Side-chain replacements in a minibinder against an Actinomycetes NUDIX hydrolase

The binder covers a broad, largely nonpolar surface of an Actinomycetes NUDIX hydrolase, made up of β-strands and the helices and loops around them. All structures and effects described here come from a prediction model, not from measurement, and real binding may differ.

Target sequence: MAARRAVHAKLGVPEAAIGAVGQLITFDEPNRDPRGPTLSIAMWAVVGPNDAPAQWVSFDKLPELAFDHNRIVEAARGLLARLLWKDVTFTRALTGAEFPATRAVDLTTSLLGVRPDPANLNRTLSAIPGLHRTAERRRTKATGRPAVVWAFESDD

Starting binder, 85 residues: MDDDYPFVEILFFVFRYEDGELRLVIFTFDIDLDNLRVRSRFLPFPPPGDDDPDFRDLRDAFDDDDDYRDFLRFIRRELRRHRRR

Folding the sequences together gives this model.
């Protein structure tokens, strides 16, 4: 798929580290470009650990962008937040096959911009077909109880 | 069909989870469909030494003709789904 190669070529991330790619939406904004009408096709990709020298920042720390991109980025953030916990490909790429509940909080917070209510998040995760709580608990914070570990079915 | 867009932008939102946080890099391809040329840049800022790159031939961004044709097919599909503007 050409999208994986684009990520590899532009960022230098090994193709093996590219977990998933997908199309988000196409924006059609008249008059945003003095050269004439422009479509903006938004793609998402999720990568694992890598040494790419790019500036990796949270959504909350993005500076003001040039052109009309601030509006596009905010719309994209909203759409990505709606994909989380609903689109299995996007979700599993972000969580991995197993993850502690704190990772679910981190991912949700990063996309929504606010910390989720724990009971609501637990209900959301419990409703996902093929995802279940395990007996494992994992310490992910300096204080508090170890986090519940969730796992997707169909591990071979 | 007759309402072709002279330019198409492809925005990549690339995510990496690290240090308890989801972080991203954004880059774009700006494609001149009339001349079949492309340039790319990072948002919000290019890395040091990554200036405003000039447009280059779009075909040269692909390793082989099949990938290039698949890409053009994808773009034509997106254009058909959107009339203009």
């Amino acid at each position: 798929m050409a999208a994986r190669r684009a990520v590899h070529a532009k960022l230098g991330v090994p193709e093996a580290a590219i977990g998933a790619v997908g199309q988000l939406i196409t924006f059609d904004e008249p008059n945003r470009d003095p050269r004439g009408p422009t479509l903006s096709i938004a793609m998402w990709a999720v990568v694992g650990p890598n040494d790419a020298p790019a500036q990796w920042v949270s959504f909350d720390k993005l500076p003001e962008l040039a052109f009309d991109h601030n509006r596009i980025v905010e719309a994209a953030r909203g759409l990505l937040a709606r994909l989380l916990w609903k689109d299995v490909t996007f979700t599993r790429a972000l969580t991995g096959a197993e993850f502690p509940a704190t990772r679910a909080v981190d991912l949700t917070t990063s996309l929504l911009g606010v910390r989720p209510d724990p009971a609501n998040l637990n209900r959301t995760l419990s409703a996902i077909p093929g995802l279940h709580r395990t007996a494992e608990r994992r310490r992910t914070k300096a204080t508090g109880r170890p986090a519940v570990v969730w796992a997707f079915e169909s591990d071979d | 069909m007759d309402d072709d867009y002279p330019f198409v932008e492809i925005l990549f939102f690339v995510f990496r989870y690290e240090d308890g946080e989801l972080r991203l890099v954004i880059f774009t391809f700006d494609i001149d469909l009339d001349n079949l040329r492309v340039r790319s840049r990072f948002l919000p800022f290019p890395p040091p030494g990554d200036d405003d790159p000039d447009f280059r031939d779009l075909r040269d961004a692909f390793d082989d003709d099949d990938d290039y044709r698949d890409f053009l097919r994808f773009i034509r599909r997106e254009l058909r789904r959107h009339r203009r503007r």

The binder's first strand pairs with the target backbone from L39 to V47, its second runs past target W56 and V57, and its helix lies over target Q23 and T26. Each step makes several replacements in the running best, initially the starting binder.

Step 1 introduces I26L, R39E and F74V, which are predicted to destabilize the complex. On the second strand, leucine 26 keeps target L62 but loses V73. In the helix, the small valine 74 gives up the ring's packing against target Q23 and I41. These losses may outweigh the relief of removing binder R39 from beside the positive target R35.

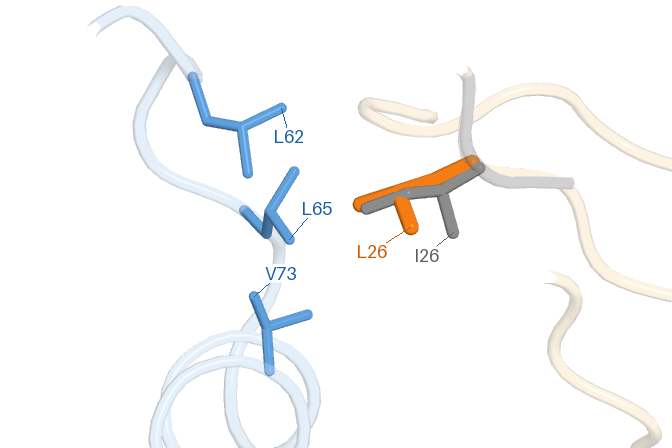
I26L near target L62 and V73, with the old side chain gray, the new one orange and target residues blue. Here and below, any dashes link polar atoms that lie close in one sampled model; some don't hold up in repeat predictions, and the text doesn't count them.

Step 2 combines E21Q, L22S, L24M and V25Q on the second strand, and the result is less likely to bind, by the model. Binder L22 nestles among target L94, L107, S110 and L111, a mostly hydrophobic patch that serine only grazes, so this is a plausible cause. Q21 and M24 also lose target S58, although M24 gains L62 and Q25 adds a hydrogen bond to the target Q55 backbone.

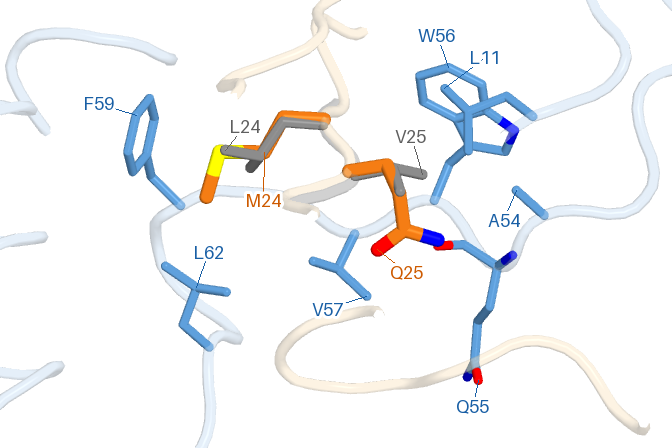
L24M and V25Q beside target Q55, W56, F59 and L62.

In step 3, L24A, R41K and E78D are expected to destabilize the complex. Alanine 24 retains backbone pairing with target V57 but no longer reaches S58 or F59. The shorter aspartate 78 likewise holds its hydrogen bonds to target Q23 and T26 while losing I41. Binder position 41 stays peripheral, so lost packing seems the likelier explanation.

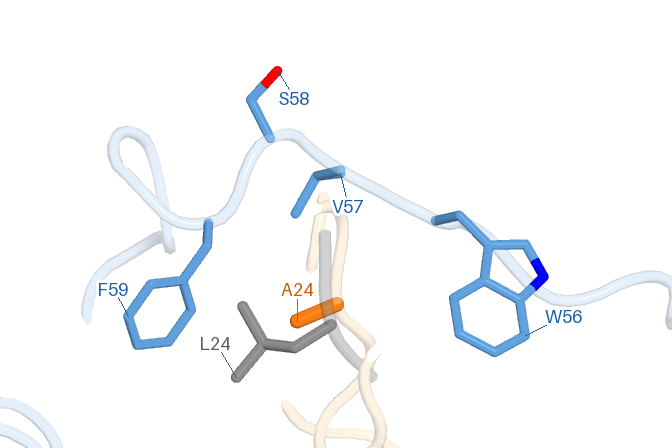
L24A beside target V57, S58 and F59.

With F12V, F13P, D67H and R85Q, step 4 lowers the modelled likelihood of binding. On the first strand, valine 12 loses the target helix at A3, A6 and V7. Proline 13, which has no amide hydrogen to donate, loses backbone pairing with target M43, along with packing against V73 and A76. Both probably weaken the center of the interface. Histidine 67 trades a salt bridge to target R5 for a hydrogen bond and packing.

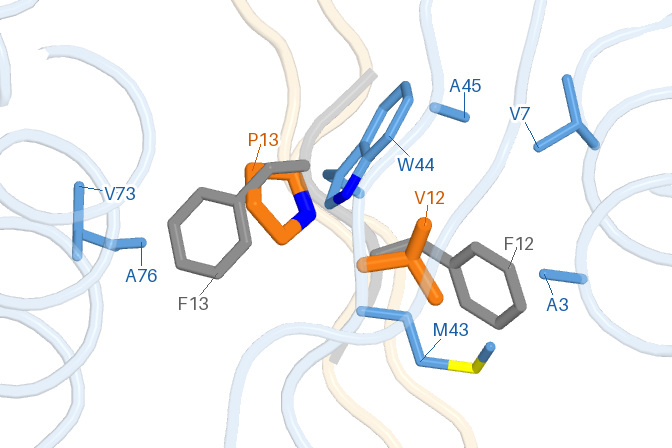
F12V and F13P among target A3, V7, M43, V73 and A76.

Step 5 tries F12W, E18Q, R23F and L43Y, leaving predicted stability about the same. Tryptophan 12 gives up target A6 but extends to V21, W44 and A45, suggesting room for a larger ring. Phenylalanine 23 covers target W56 and V57 as arginine does, and tyrosine 43 hydrogen-bonds to target A66 and H69. The added contacts bring no clear advantage, and the set is not kept.

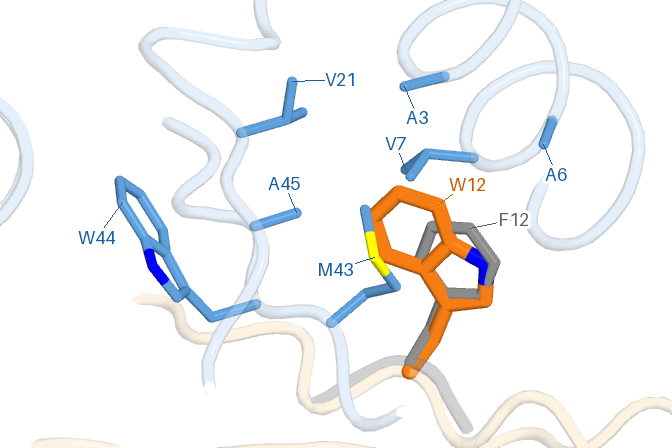
F12W among target A3, V7, V21, M43 and W44.

After F13Y, F42V and H82F in step 6, the design is about as likely to bind, by the model. Tyrosine 13 preserves both the strand pairing and the packing against target V73 and A76, and valine 42 still meets target K10 and L11. Phenylalanine 82 gains target F27 and D28, while binder E9 loses S40 and H69 of the target. The starting binder remains the running best.

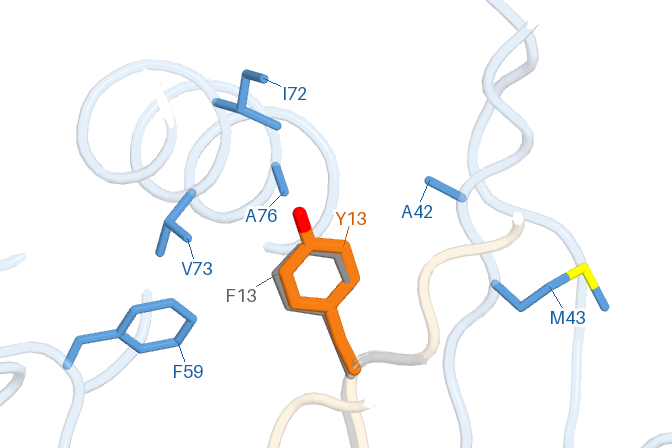
F13Y near target M43, V73 and A76.

Step 7 makes F27Y, D30W, P46W and D67Y, which together are predicted to stabilize the complex and are carried forward. On the second strand, tryptophan 30 exchanges a salt bridge with target R35 for packing against loop residues D33, R35 and T38. In the helix, tyrosine 67 exchanges its predecessor's salt bridge with target R5 for packing against A2 and R5 and hydrogen bonds to the A2 and A6 backbone. Broad rings may suit these sites, though no replacement is tested alone. Tyrosine 27 loses target V7 and L11, retaining K10, and W46 makes no lasting contact.

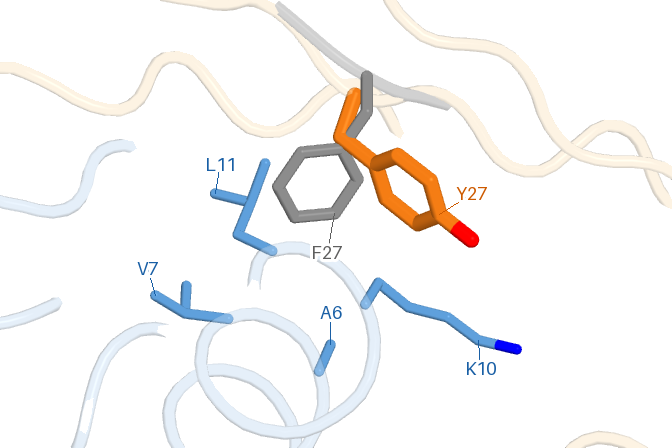
F27Y beside target V7, K10 and L11.

Step 8 applies E9R, E21P, Y27R and A61L to this new running best and makes binding less likely, by the model. Arginine 9 keeps the strand pairing and forms a salt bridge with target D68 instead of R35, which is no obvious loss. Arginine 27 loses the ring's packing against target K10, perhaps through charge repulsion, and proline 21 may strain the second strand.

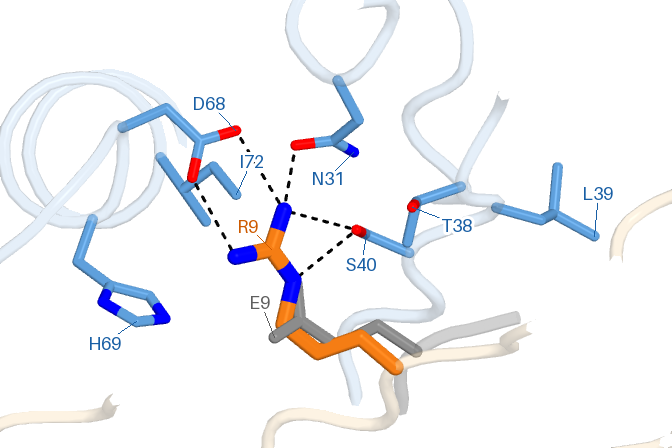
E9R near target S40, D68 and H69.

The replacements of step 9, F7M, R81D and H82T, are predicted to destabilize the complex. Methionine 7 loses backbone bonds to target P37 and L39 and packing against T38. Near the end of the binder helix, threonine 82 loses target T26 and a hydrogen bond to D28. Either could loosen this edge of the interface, whereas position 81 has no persistent target contact.

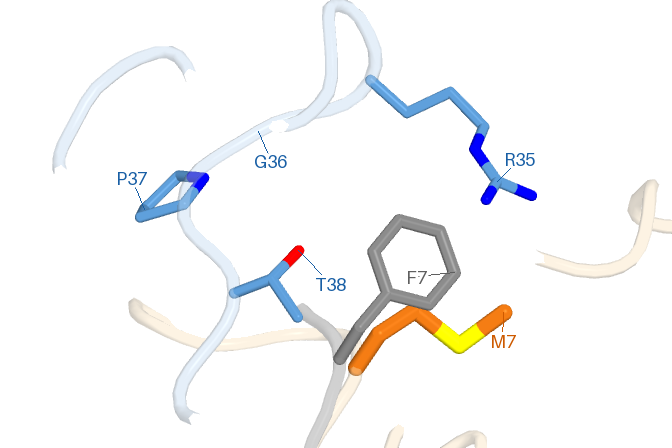
F7M beside target R35, P37 and T38.

For step 10, D4P, F7H, R23A and P44I yield a design that the model finds less likely to bind. Histidine 7 keeps target T38 and L39 but drops the backbone bond to P37. Alanine 23 still touches target W56 and V57, and isoleucine 44 adds V57. These modest shifts do not clearly explain the result.

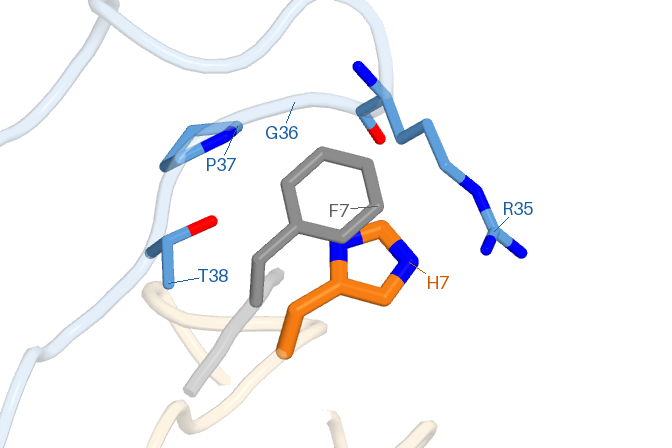
F7H beside target G36, P37 and T38.

Step 11 brings V8M, Y27W and R84Q, with a destabilizing effect in the prediction. Methionine 8 gains packing against target I41, and tryptophan 27 adds target A6 and L11. Against this, glutamine 84 loses target P30, and binder F7 loses its backbone bond to target P37. More local contact does not ensure a better design, and the cause here is unclear.

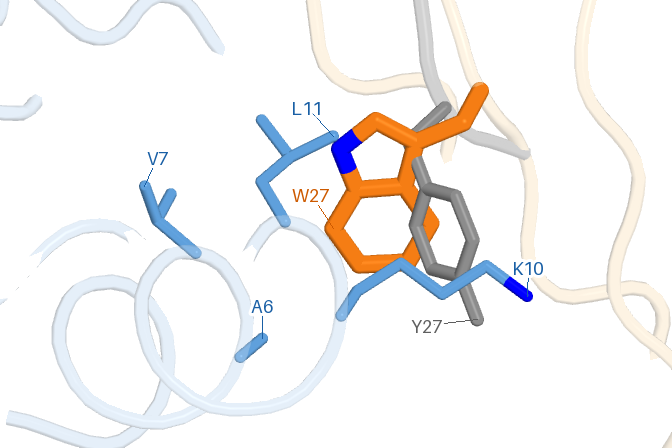
Y27W beside target A6, K10 and L11.

In step 12, I10V, A61F and D70E give a design more likely to bind, by the model, and it becomes the running best. Valine 10 settles against target I41, and phenylalanine 61, in a loop, reaches target A9 and K10. Glutamate 70, a methylene longer than aspartate, now rests against target M1 and A2 and hydrogen-bonds to the A2 backbone. Fuller coverage of the target's N-terminal region may account for the joint gain.

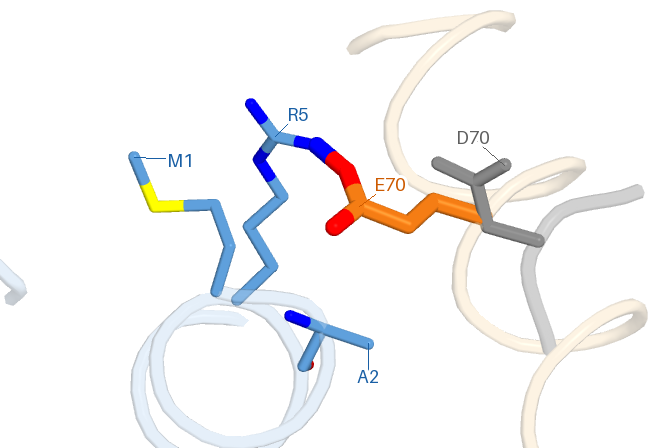
D70E near target M1, A2 and R5.

Step 13 changes the same positions with V10Y, F61Q and E70W, and is predicted to destabilize the complex greatly. Glutamine 61 and tryptophan 70 merely brush target K10 and A2, respectively, surrendering the contacts just gained. Tyrosine 10 touches target M43 as well as I41, but its bulk may be hard to accommodate.

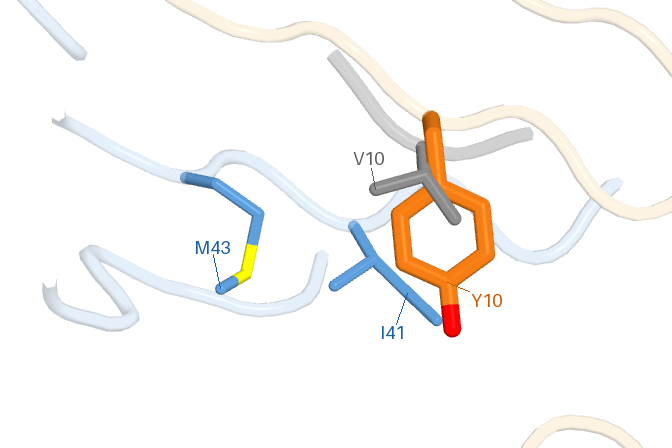
V10Y against target I41 and M43.

With Y5F, E9N, F13M and R23F, the step 14 design is far less likely to bind, by the model. The short, neutral asparagine 9 loses the salt bridge with target R32 and hydrogen bonds to S40 and H69. Methionine 13 keeps target A76 but loses F59, V73 and L80. Backbone pairing survives at both positions, which points to the side chains. Binder F5 and F23 both gain contacts and seem less likely causes.

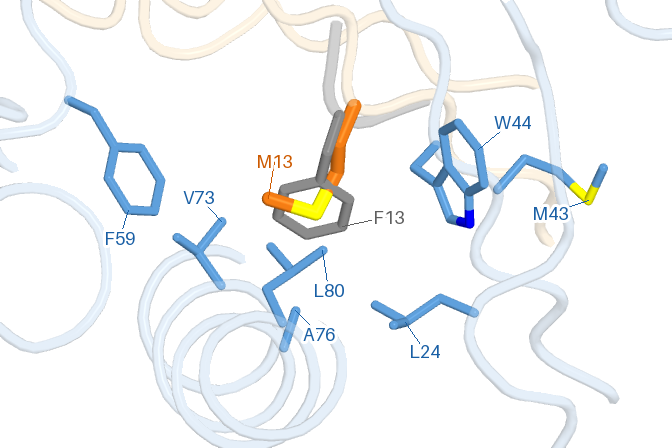
F13M among target F59, V73, A76 and L80.

Step 15 introduces F7W, Y17H and E18N, which are expected to destabilize the complex. Histidine 17 bonds to the target backbone at V47 and L94, but abandons tyrosine's packing against R103, D106 and L107 and its hydrogen bond to D106. Losing this grip on a target helix is a plausible cause, since tryptophan 7 retains target R35 and asparagine 18 gains a bond to target R103.

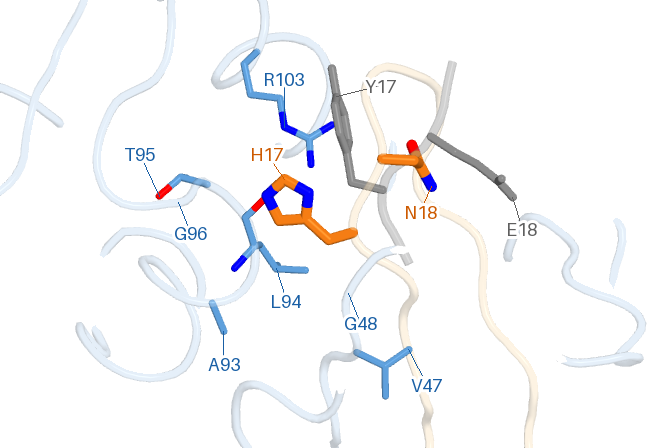
Y17H and E18N near target V47, L94 and R103.

The best design overall comes from step 12. It carries I10V, F27Y, D30W, P46W, A61F, D67Y and D70E, has a confidently predicted interface, and is more likely to bind than the starting binder, by the model.

Final sequence: MDDDYPFVEVLFFVFRYEDGELRLVIYTFWIDLDNLRVRSRFLPFWPPGDDDPDFRDLRDFFDDDDYYREFLRFIRRELRRHRRR

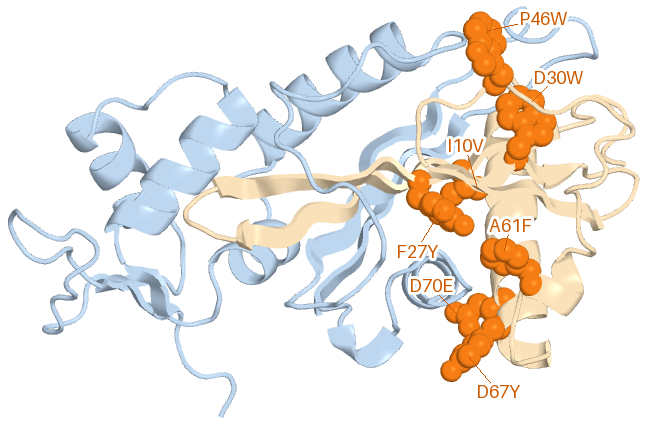
The final complex, with the target pale blue, the binder pale orange and side chains that differ from the start as orange spheres.

The predictions favor a binder strand paired with target L39 to V47, carrying glutamate at 9, aromatic rings at 12, 13 and 15, and tyrosine at 17. Binder L22, L24, I26 and F74 supply hydrophobic packing around it, and E78 combines packing with hydrogen bonds. The favored design also has a compact residue at 10, an aromatic at 30 against the target loops, and aromatics at 61 and 67 with glutamate at 70 along the target's N-terminal region. Because replacements come in groups, each preference is an inference. The predictions argue against proline within the paired strand, smaller side chains at 22, 24 and 74, removing the ring at 13, and replacing binder F7, E9 or Y17.